# Shaping a nanobody against a helical face of phasin

## The starting design

The target was a phasin from a Pseudomonadota bacterium, possibly a single domain of the protein, and the binder was a 118-residue nanobody. All structures and binding effects described here are computed estimates that experiments would have to confirm.

Target sequence: MVNNMDVQKLSQESLDRAMRWFGDWNKNWQAIANEISDYSKRSFEQSTKAFEKLLSAKSMEQAIEIQTDYARRACEDYLQEMTKLGNMYANFAKEVYKPLDTGN

Starting nanobody: QVQLQESGGGLVQPGGSLRLSCIASGRTFSIYVVGWFRQVPGKERTFVSGIGWNVGFTYYVNSVKGRFTISRDRAKNTVYLQMNSLKPEDTAVYYCAALLDGEDYTYWGQGTQVTVSS

Folding the sequences together gives this model.
């Protein structure tokens, strides 16, 4: 006897897994997008603060110091962000290792 | 609860184009992702393309990359699948599916037939 209900159950579980895989795929991309957005907001705020300090600078020496401090902090923040994004991409690659495209 | 209604299927010649629509109703504010699947008689339903509801990230299986484009219009609660350069192997019933945030259930439409034949 052919158990059509058993075949339908297996097919339904496969479809549910496909949707959950895509949901997780989307979740990982949303997390990366949110992190990039958060970094962009922080970077903009720091550049605004540096600009305000430059407008109040009383000497060339002070202006150079403000720019140098900003550049150093921006570089450090960038490297930290690349490390964080790299870790997020690595975790994402583990999820994507289970592709949905089986050649069907 | 979400209800999905597909439309836009039909008969088209090889190389032709069709645009499928999937209109969602009900608790649409909870929609998380929407996908398109297709089923050839005698075979299992397979994933074709998907889109994230909020940010709009898209995914395509290799067999349709460059030919199909998924998009969504959140104001109209509608997801589109633009199918270009259609081939006879694209002939199938196309289903829209949605996953809502915080739910394990996949919601399905009733399907729309796409036939690519000369």
């Amino acid at each position: 006897m052919v158990n059509n209900m058993d075949v339908q159950k297996l097919s339904q579980e496969s479809l549910d897994r496909a949707m959950r895989w895509f949901g997780d795929w989307n979740k990982n991309w949303q997390a990366i997008a949110n992190e990039i957005s958060d970094y962009s907001k922080r970077s903009f705020e720091q550049s605004t603060k540096a600009f305000e300090k430059l407008l109040s600078a009383k000497s060339m020496e002070q202006a150079i110091e403000i720019q140098t401090d900003y550049a150093r902090r921006a570089c450090e923040d960038y490297l930290q962000e690349m490390t964080k994004l790299g870790n997020m991409y690595a975790n994402f690659a583990k999820e994507v290792y289970k592709p949905l495209d089986t050649g069907n | 609860q979400v209800q999905l209604q597909e439309s836009g299927g039909g008969l088209v010649q090889p190389g032709g184009s069709l645009r499928l629509s999937c209109i969602a109703s009900g608790r649409t504010f909870s929609i998380y992702v929407v996908g398109w699947f297709r089923q050839v008689p005698g075979k299992e339903r397979t994933f074709v393309s998907g889109i994230g509801w909020n940010v709009g990230f898209t995914y395509y299986v290799n067999s349709v990359k460059g030919r199909f484009t998924i998009s969504r219009d959140r104001a109209k609660n509608t997801v589109y699948l633009q199918m270009n350069s259609l081939k006879p192997e694209d002939t199938a019933v196309y289903y829209c599916a949605a996953l809502l945030d915080g739910e394990d259930y996949t919601y399905w439409g009733q399907g729309t037939q796409v036939t690519v034949s000369s």

Residues are numbered sequentially along each chain, without antibody-specific conventions.

The nanobody lay along a helical stretch of the target. At one end, its framework residues Phe37, Arg45 and Trp108 met target Leu15. Target Met19 rested against binder Phe37 and CDR3 residues Ala97, Leu99 and Thr106, the last of which also hydrogen-bonded to target Asp16.

In the middle, binder Val33, Phe47 and Tyr59 surrounded target Phe22, while Tyr32 of CDR1 hydrogen-bonded to the backbone of target Gly23 and Lys27. At the far end, CDR2 residues Val55, Phe57 and Tyr59 together covered target Trp21, Trp25, Trp29, Gln30 and Ala33.

Each candidate was built from the current lead, the best design up to that point, and compared with it.

## Candidate 1: Y105K

With Y105K, predicted binding improved relative to the starting design. Neither the original tyrosine nor the lysine at this CDR3 position made a lasting contact with the target, so the contacts did not explain the gain. The mutation was carried forward.

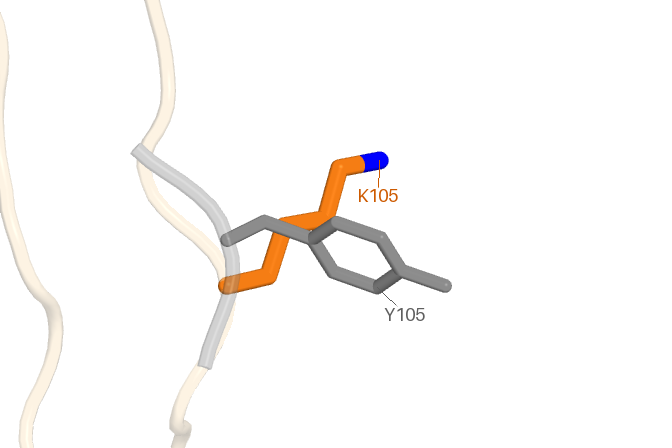
Y105K, with no target residue near enough to draw; close-ups show the old side chain in gray, the new one in orange and target residues in blue. Only one of the repeated predictions is pictured each time, with dashes for its possible hydrogen bonds; the text goes by what most predictions agree on, which may be fewer bonds.

## Candidate 2: F57D

The predicted affinity of the F57D variant, set against the current lead, came out behind. In CDR2, Phe57 had spanned target Trp25, Trp29, Gln30 and Ala33, whereas aspartate reached only Trp29. A short, charged side chain was probably a poor substitute for a ring on this largely nonpolar surface. Phe57 was retained.

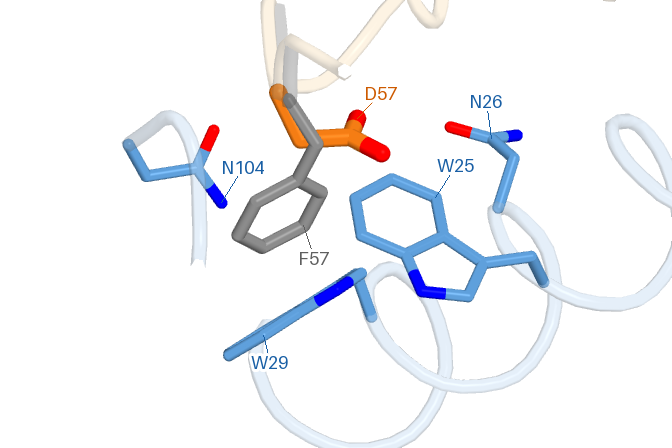
F57D near target Trp25, Asn26 and Trp29, with the old binder overlaid on the new pose.

## Candidate 3: Y32D and Y59E

Per the model, binding after Y32D and Y59E moved sharply downward. Tyr32 had hydrogen-bonded to the target backbone, and Tyr59 had lain against target Trp21, Phe22 and Trp25. With both rings replaced by acids, no reliable binding arrangement emerged. Placing a charge among aromatic residues may have been costly, but the two effects could not be separated. Neither mutation was kept.

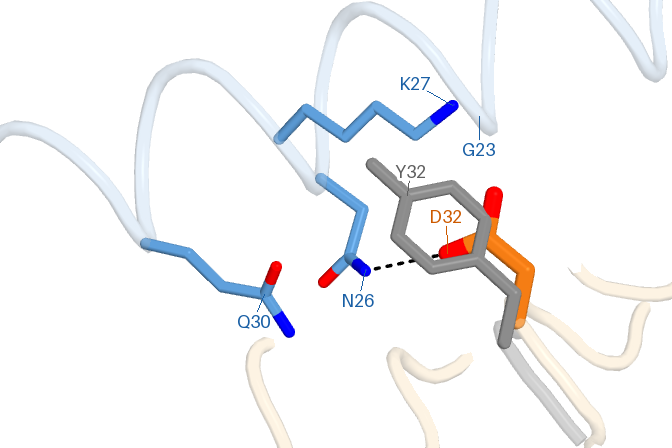
Y32D with target Gly23, Asn26, Lys27 and Gln30.

## Candidate 4: G50P and A97L

For G50P with A97L, predicted binding weakened greatly relative to the current lead. Gly50 of CDR2 had only grazed target Phe22. Proline pressed against it, while Leu97 in CDR3 touched target Met19 as alanine had.

The nanobody also shifted. Its Tyr32 traded a hydrogen bond to the target's Lys27 backbone for bonds to Asp24, and its Val33 left target Gly23 and Asn26 for Met19. Added bulk, or proline's constraint on the backbone, may have displaced the binder. The pair was discarded.

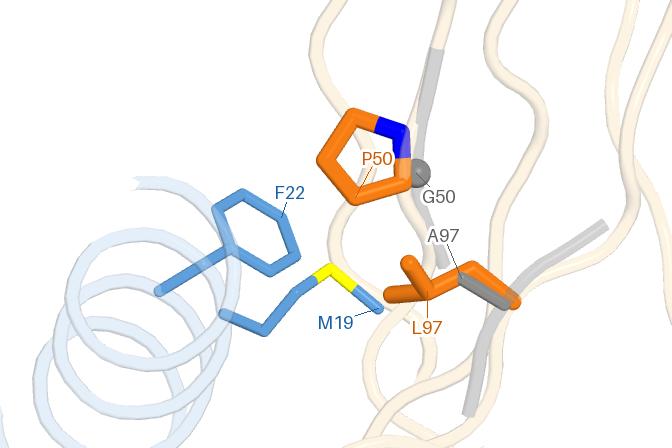
A97L and G50P beside target Met19 and Phe22, with the old binder overlaid on the new pose.

## Candidate 5: Y32H and L99F

The computed affinity of the Y32H/L99F variant came out far behind that of the current lead. The mutations shortened the CDR1 side chain that bonded to the backbone of target Gly23 and Lys27, and enlarged the CDR3 side chain resting on target Met19. The model could not place this binder with confidence, and either change might have been responsible. The lead stood.

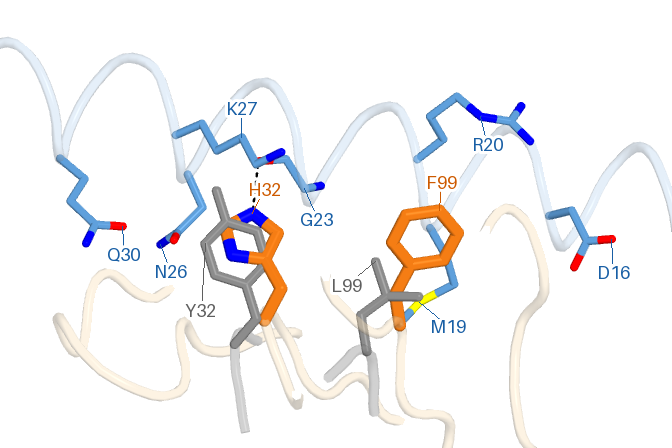
Y32H and L99F with nearby target residues, including Met19, Arg20, Gly23 and Lys27.

## Candidate 6: V33L and T58N

In the model, binding after V33L and T58N fell far below that of the current lead. Val33 of CDR1 had nestled against target Phe22, Gly23 and Asn26, while Thr58 of CDR2 had only brushed target Trp25. No dependable pose was found. Crowding by the longer leucine was plausible, although asparagine could also have contributed. Both were dropped.

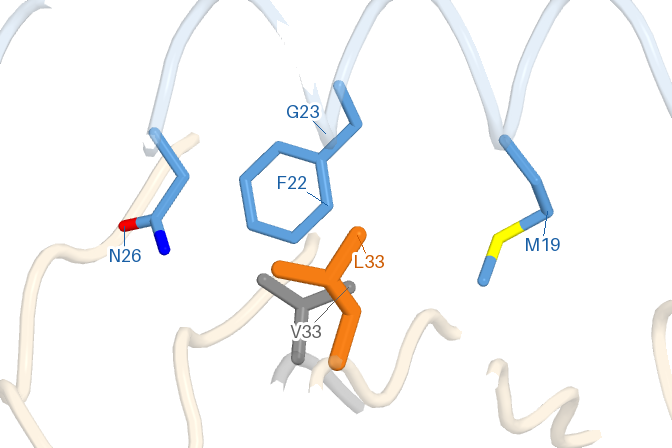
V33L with target Met19, Phe22, Gly23 and Asn26.

## Candidate 7: I51V and L99F

With I51V and L99F, predicted binding was much weakened relative to the current lead. Ile51 of CDR2 had scarcely met target Phe22, whereas Leu99 sat directly on target Met19. Again the binder had no convincing placement. L99F was shared with candidate 5, suggesting that a rigid ring fitted poorly here, though it was never tested alone. The lead was unchanged.

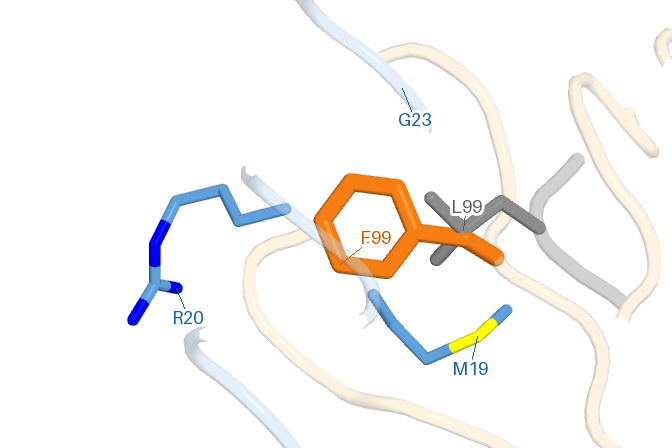
L99F with target Met19, Arg20 and Gly23.

## Candidate 8: V33I and G50A

The predicted affinity of the V33I/G50A variant came out well behind the current lead's. Each mutation added just one carbon at a position bordering target Phe22, yet the model found no trustworthy pose. Space around that ring appeared tight, at one position or both. Neither mutation was adopted.

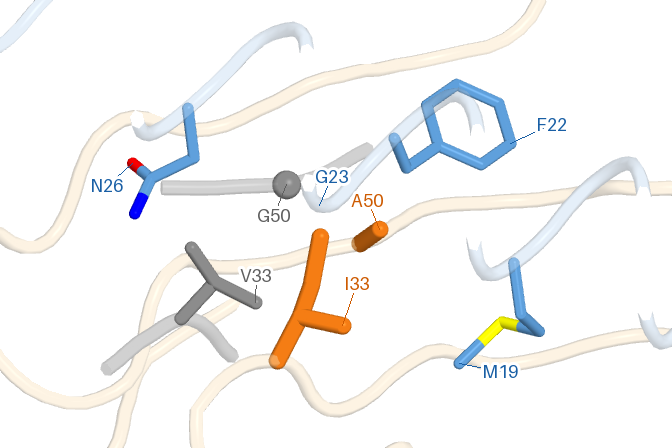
V33I and G50A with target Met19, Phe22, Gly23 and Asn26.

## Candidate 9: T106R

Per the model, binding after T106R dropped steeply relative to the current lead. Thr106 had rested on target Met19, close to Asp16. Arginine could in principle pair with that aspartate, but no reliable complex was obtained. Its long side chain probably did not fit, whatever the attraction between the charges. The mutation was rejected.

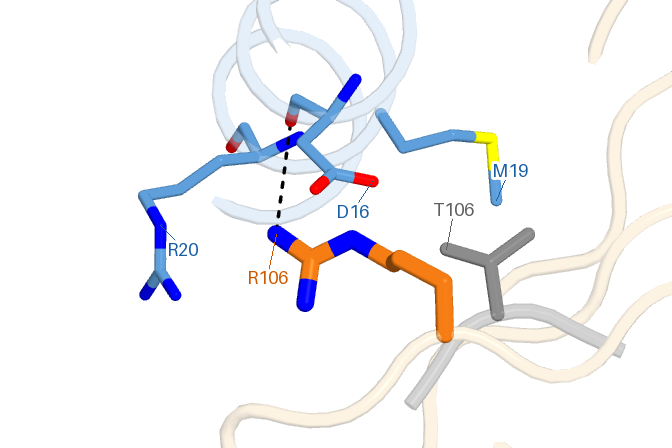
T106R with target Asp16, Met19 and Arg20.

## Candidate 10: V55L and T106S

For V55L with T106S, predicted binding improved relative to the current lead. Leu55 touched target Gln30 as valine had. Ser106 preserved the contact with target Met19 and hydrogen-bonded to Asp16 through both its side chain and its backbone, bonds that the lead's threonine had not shown. Nearby, binder Asp104 now lay against target Arg20 and bonded to it through the backbone.

Removing threonine's methyl group may have let CDR3 settle closer, although leucine's share of the gain was unknown. This candidate became the lead.

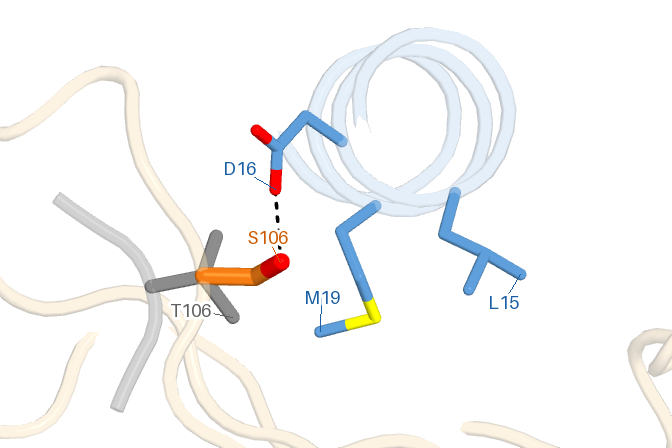
T106S with target Leu15, Asp16 and Met19.

## Candidate 11: L55V and F57G

The modelled affinity of the L55V/F57G variant, set against the current lead, came out far behind. The restored valine still met target Gln30. Glycine, however, gave up the ring's coverage of target Trp25, Trp29, Gln30 and Ala33, making only glancing contact with Phe22 and Trp25. As with F57D, losing the ring was the likely problem, though the reversion may have added to it. Neither change was retained.

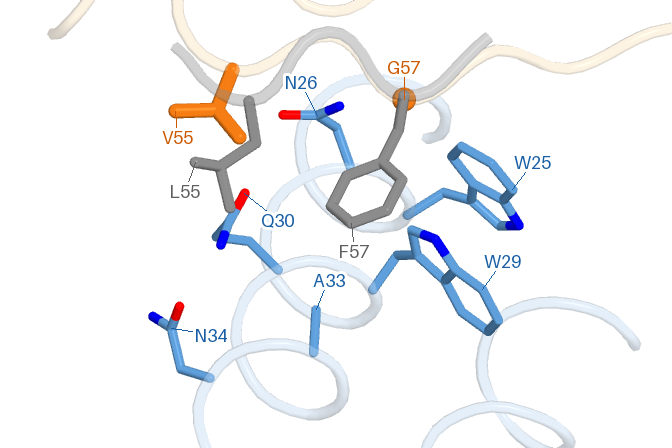
F57G and L55V with nearby target residues, including Trp25, Trp29, Gln30 and Ala33.

## Candidate 12: Y32H and L55Y

In the model, binding after Y32H and L55Y moved upward relative to the current lead. His32 kept the hydrogen bond to the backbone of target Gly23 and lost the one to Lys27, but now lay against Asn26 and Lys27 as well as Gly23. Tyr55 extended beyond target Gln30 to Ala33 and Asn34, hydrogen-bonding to the latter, while binder Phe57 relinquished Ala33.

Tyrosine's ring and hydroxyl seemed well matched to this partly polar edge, but neither mutation could be credited alone. Histidine's compatibility here also cast further suspicion on L99F in candidate 5. Both mutations entered the lead.

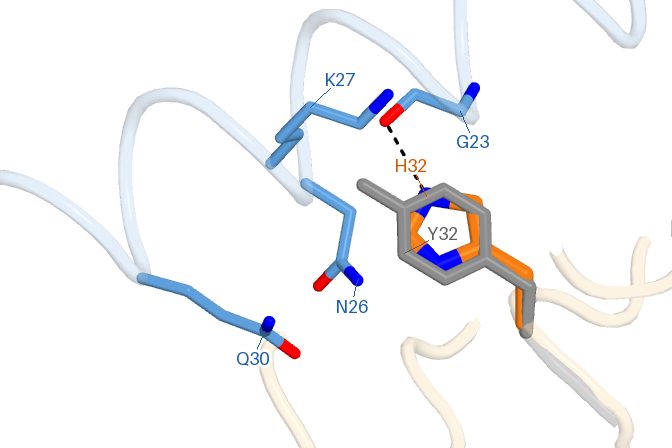
Y32H with target Gly23, Asn26, Lys27 and Gln30.

## Candidate 13: G52D

With G52D, predicted binding weakened severely relative to the current lead. Gly52 of CDR2 had been in faint contact with target Phe22 and Asn26, and aspartate left the model without a credible pose. The glycine may have supplied clearance or backbone flexibility, so its sparse contacts did not imply spare room. It was retained.

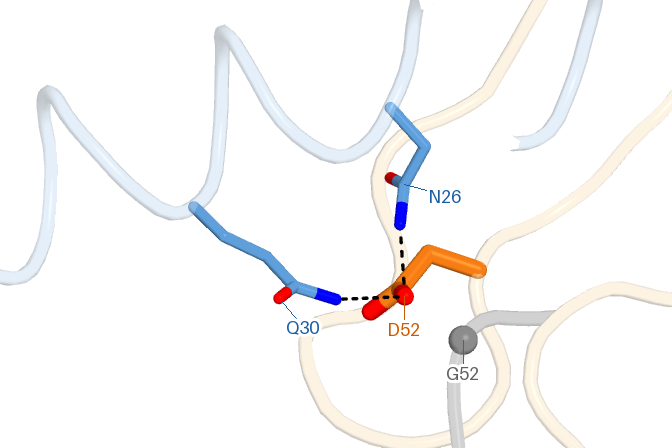
G52D with target Asn26 and Gln30.

## Candidate 14: G50S and F57L

The predicted affinity of the G50S/F57L variant came out far behind the current lead's. Ser50 made firmer contact with target Phe22 than glycine had. Leu57 kept target Trp25 and Trp29 but exchanged Gln30 for Asn26, to which binder Gly52 gained a backbone hydrogen bond.

Meanwhile, CDR1 loosened: His32 lost target Asn26 and Lys27, and Val33 lost Asn26. Either mutation may have altered the seating enough to outweigh the new contacts. Both were set aside.

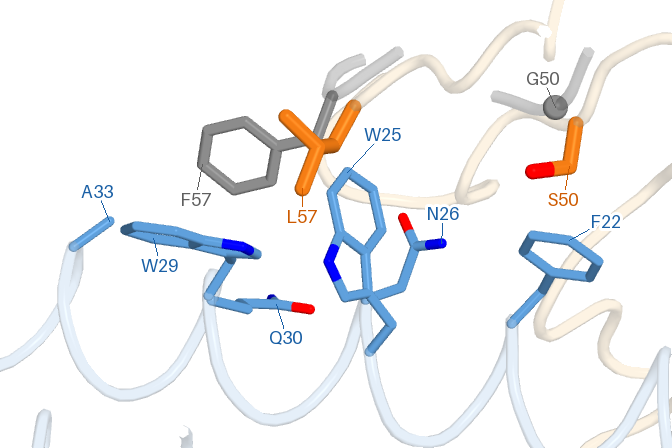
F57L and G50S with nearby target residues, including Phe22, Trp25, Asn26 and Trp29.

## Candidate 15: F57N

Per the model, binding after F57N moved far downward from the current lead. Asparagine still touched target Trp25 and gained a hydrogen bond to Asn26, but lost Trp29 and Gln30. Binder Tyr55 also lost its packing against target Ala33 and Asn34. The new bond apparently could not replace a broad ring that may also have supported its neighbour. Phe57 stayed.

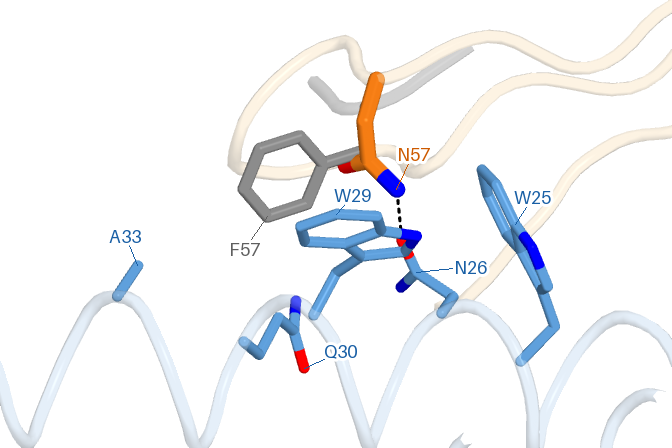
F57N with target Trp25, Asn26, Trp29, Gln30 and Ala33.

## Candidate 16: V33P and Y55G

For V33P with Y55G, predicted binding was greatly weakened relative to the current lead. Pro33 kept target Phe22 and Gly23 but touched Met19 in place of Asn26. Gly55 merely skimmed target Asn26 and Gln30, forfeiting Ala33 and the hydrogen bond to Asn34.

Binder Phe57 gained a backbone hydrogen bond to target Asn26, and binder Asp101 formed a salt bridge with target Lys27. These apparently did not offset the lost tyrosine, the constraint of proline, or both. The pair was not kept.

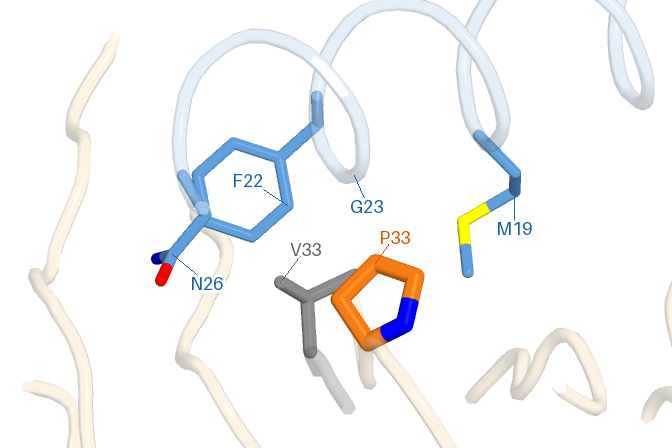
V33P with target Met19, Phe22, Gly23 and Asn26.

## Candidate 17: V34M

The predicted affinity of the V34M variant, set against the current lead, came out about even. Valine and methionine at this CDR1 position both had only marginal contact with target Phe22, consistent with a side chain directed away from the interface. The lead kept Val34.

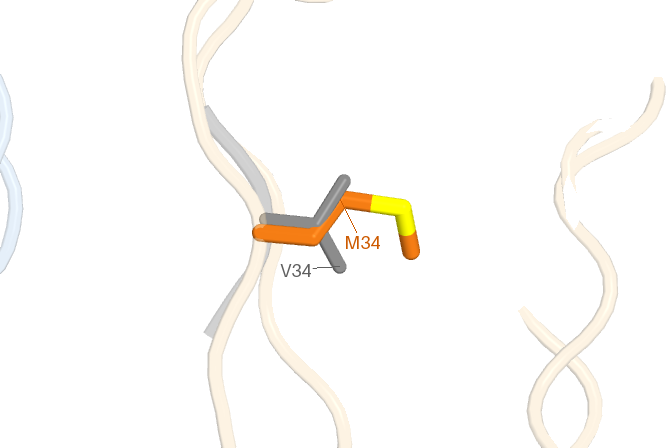
V34M, with no target residue near enough to draw.

## The final design

Candidate 12 was the best design overall, differing from the start by Y32H, V55Y, Y105K and T106S. Its predicted binding was far better than the starting design's, although confidence in the modelled interface was only moderate.

Final nanobody: QVQLQESGGGLVQPGGSLRLSCIASGRTFSIHVVGWFRQVPGKERTFVSGIGWNYGFTYYVNSVKGRFTISRDRAKNTVYLQMNSLKPEDTAVYYCAALLDGEDKSYWGQGTQVTVSS

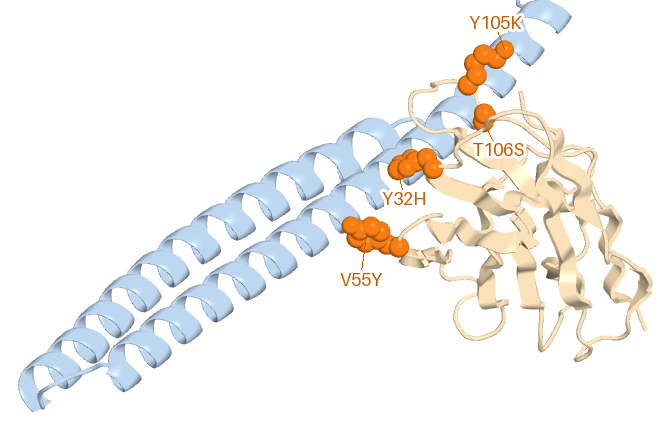
The final complex, with the target in pale blue, the binder in pale orange and side chains that differ from the start as orange spheres.

## What this target wants from a binder

The predictions favored nonpolar coverage of the target's helical face. Binder Phe37, Arg45 and Trp108 covered target Leu15, while Phe37, Ala97 and Leu99 met Met19. Binder Val33, Phe47 and Tyr59 enclosed target Phe22, and Phe57 lay across Trp25 and Trp29. Every candidate that replaced Phe57 fared worse, including two in which it was the only change. The framework contacts were never varied.

Around this core, the predictions favored side chains able to hydrogen-bond: a small serine at binder position 106 for target Asp16, histidine at 32 for the Gly23 backbone, and tyrosine at 55 for Asn34. Each arrived as part of a pair, so its individual value remained uncertain. Lys105 helped without any steady target contact.

The predictions disfavored arginine at binder position 106, aspartate at 52, and paired acids at 32 and 59. They also argued for keeping Val33, Gly50, Ala97 and Leu99, although that evidence came entirely from double mutations. Overall, they favored preserving the snug centre and its aromatic contacts while adding hydrogen bonds at the edges.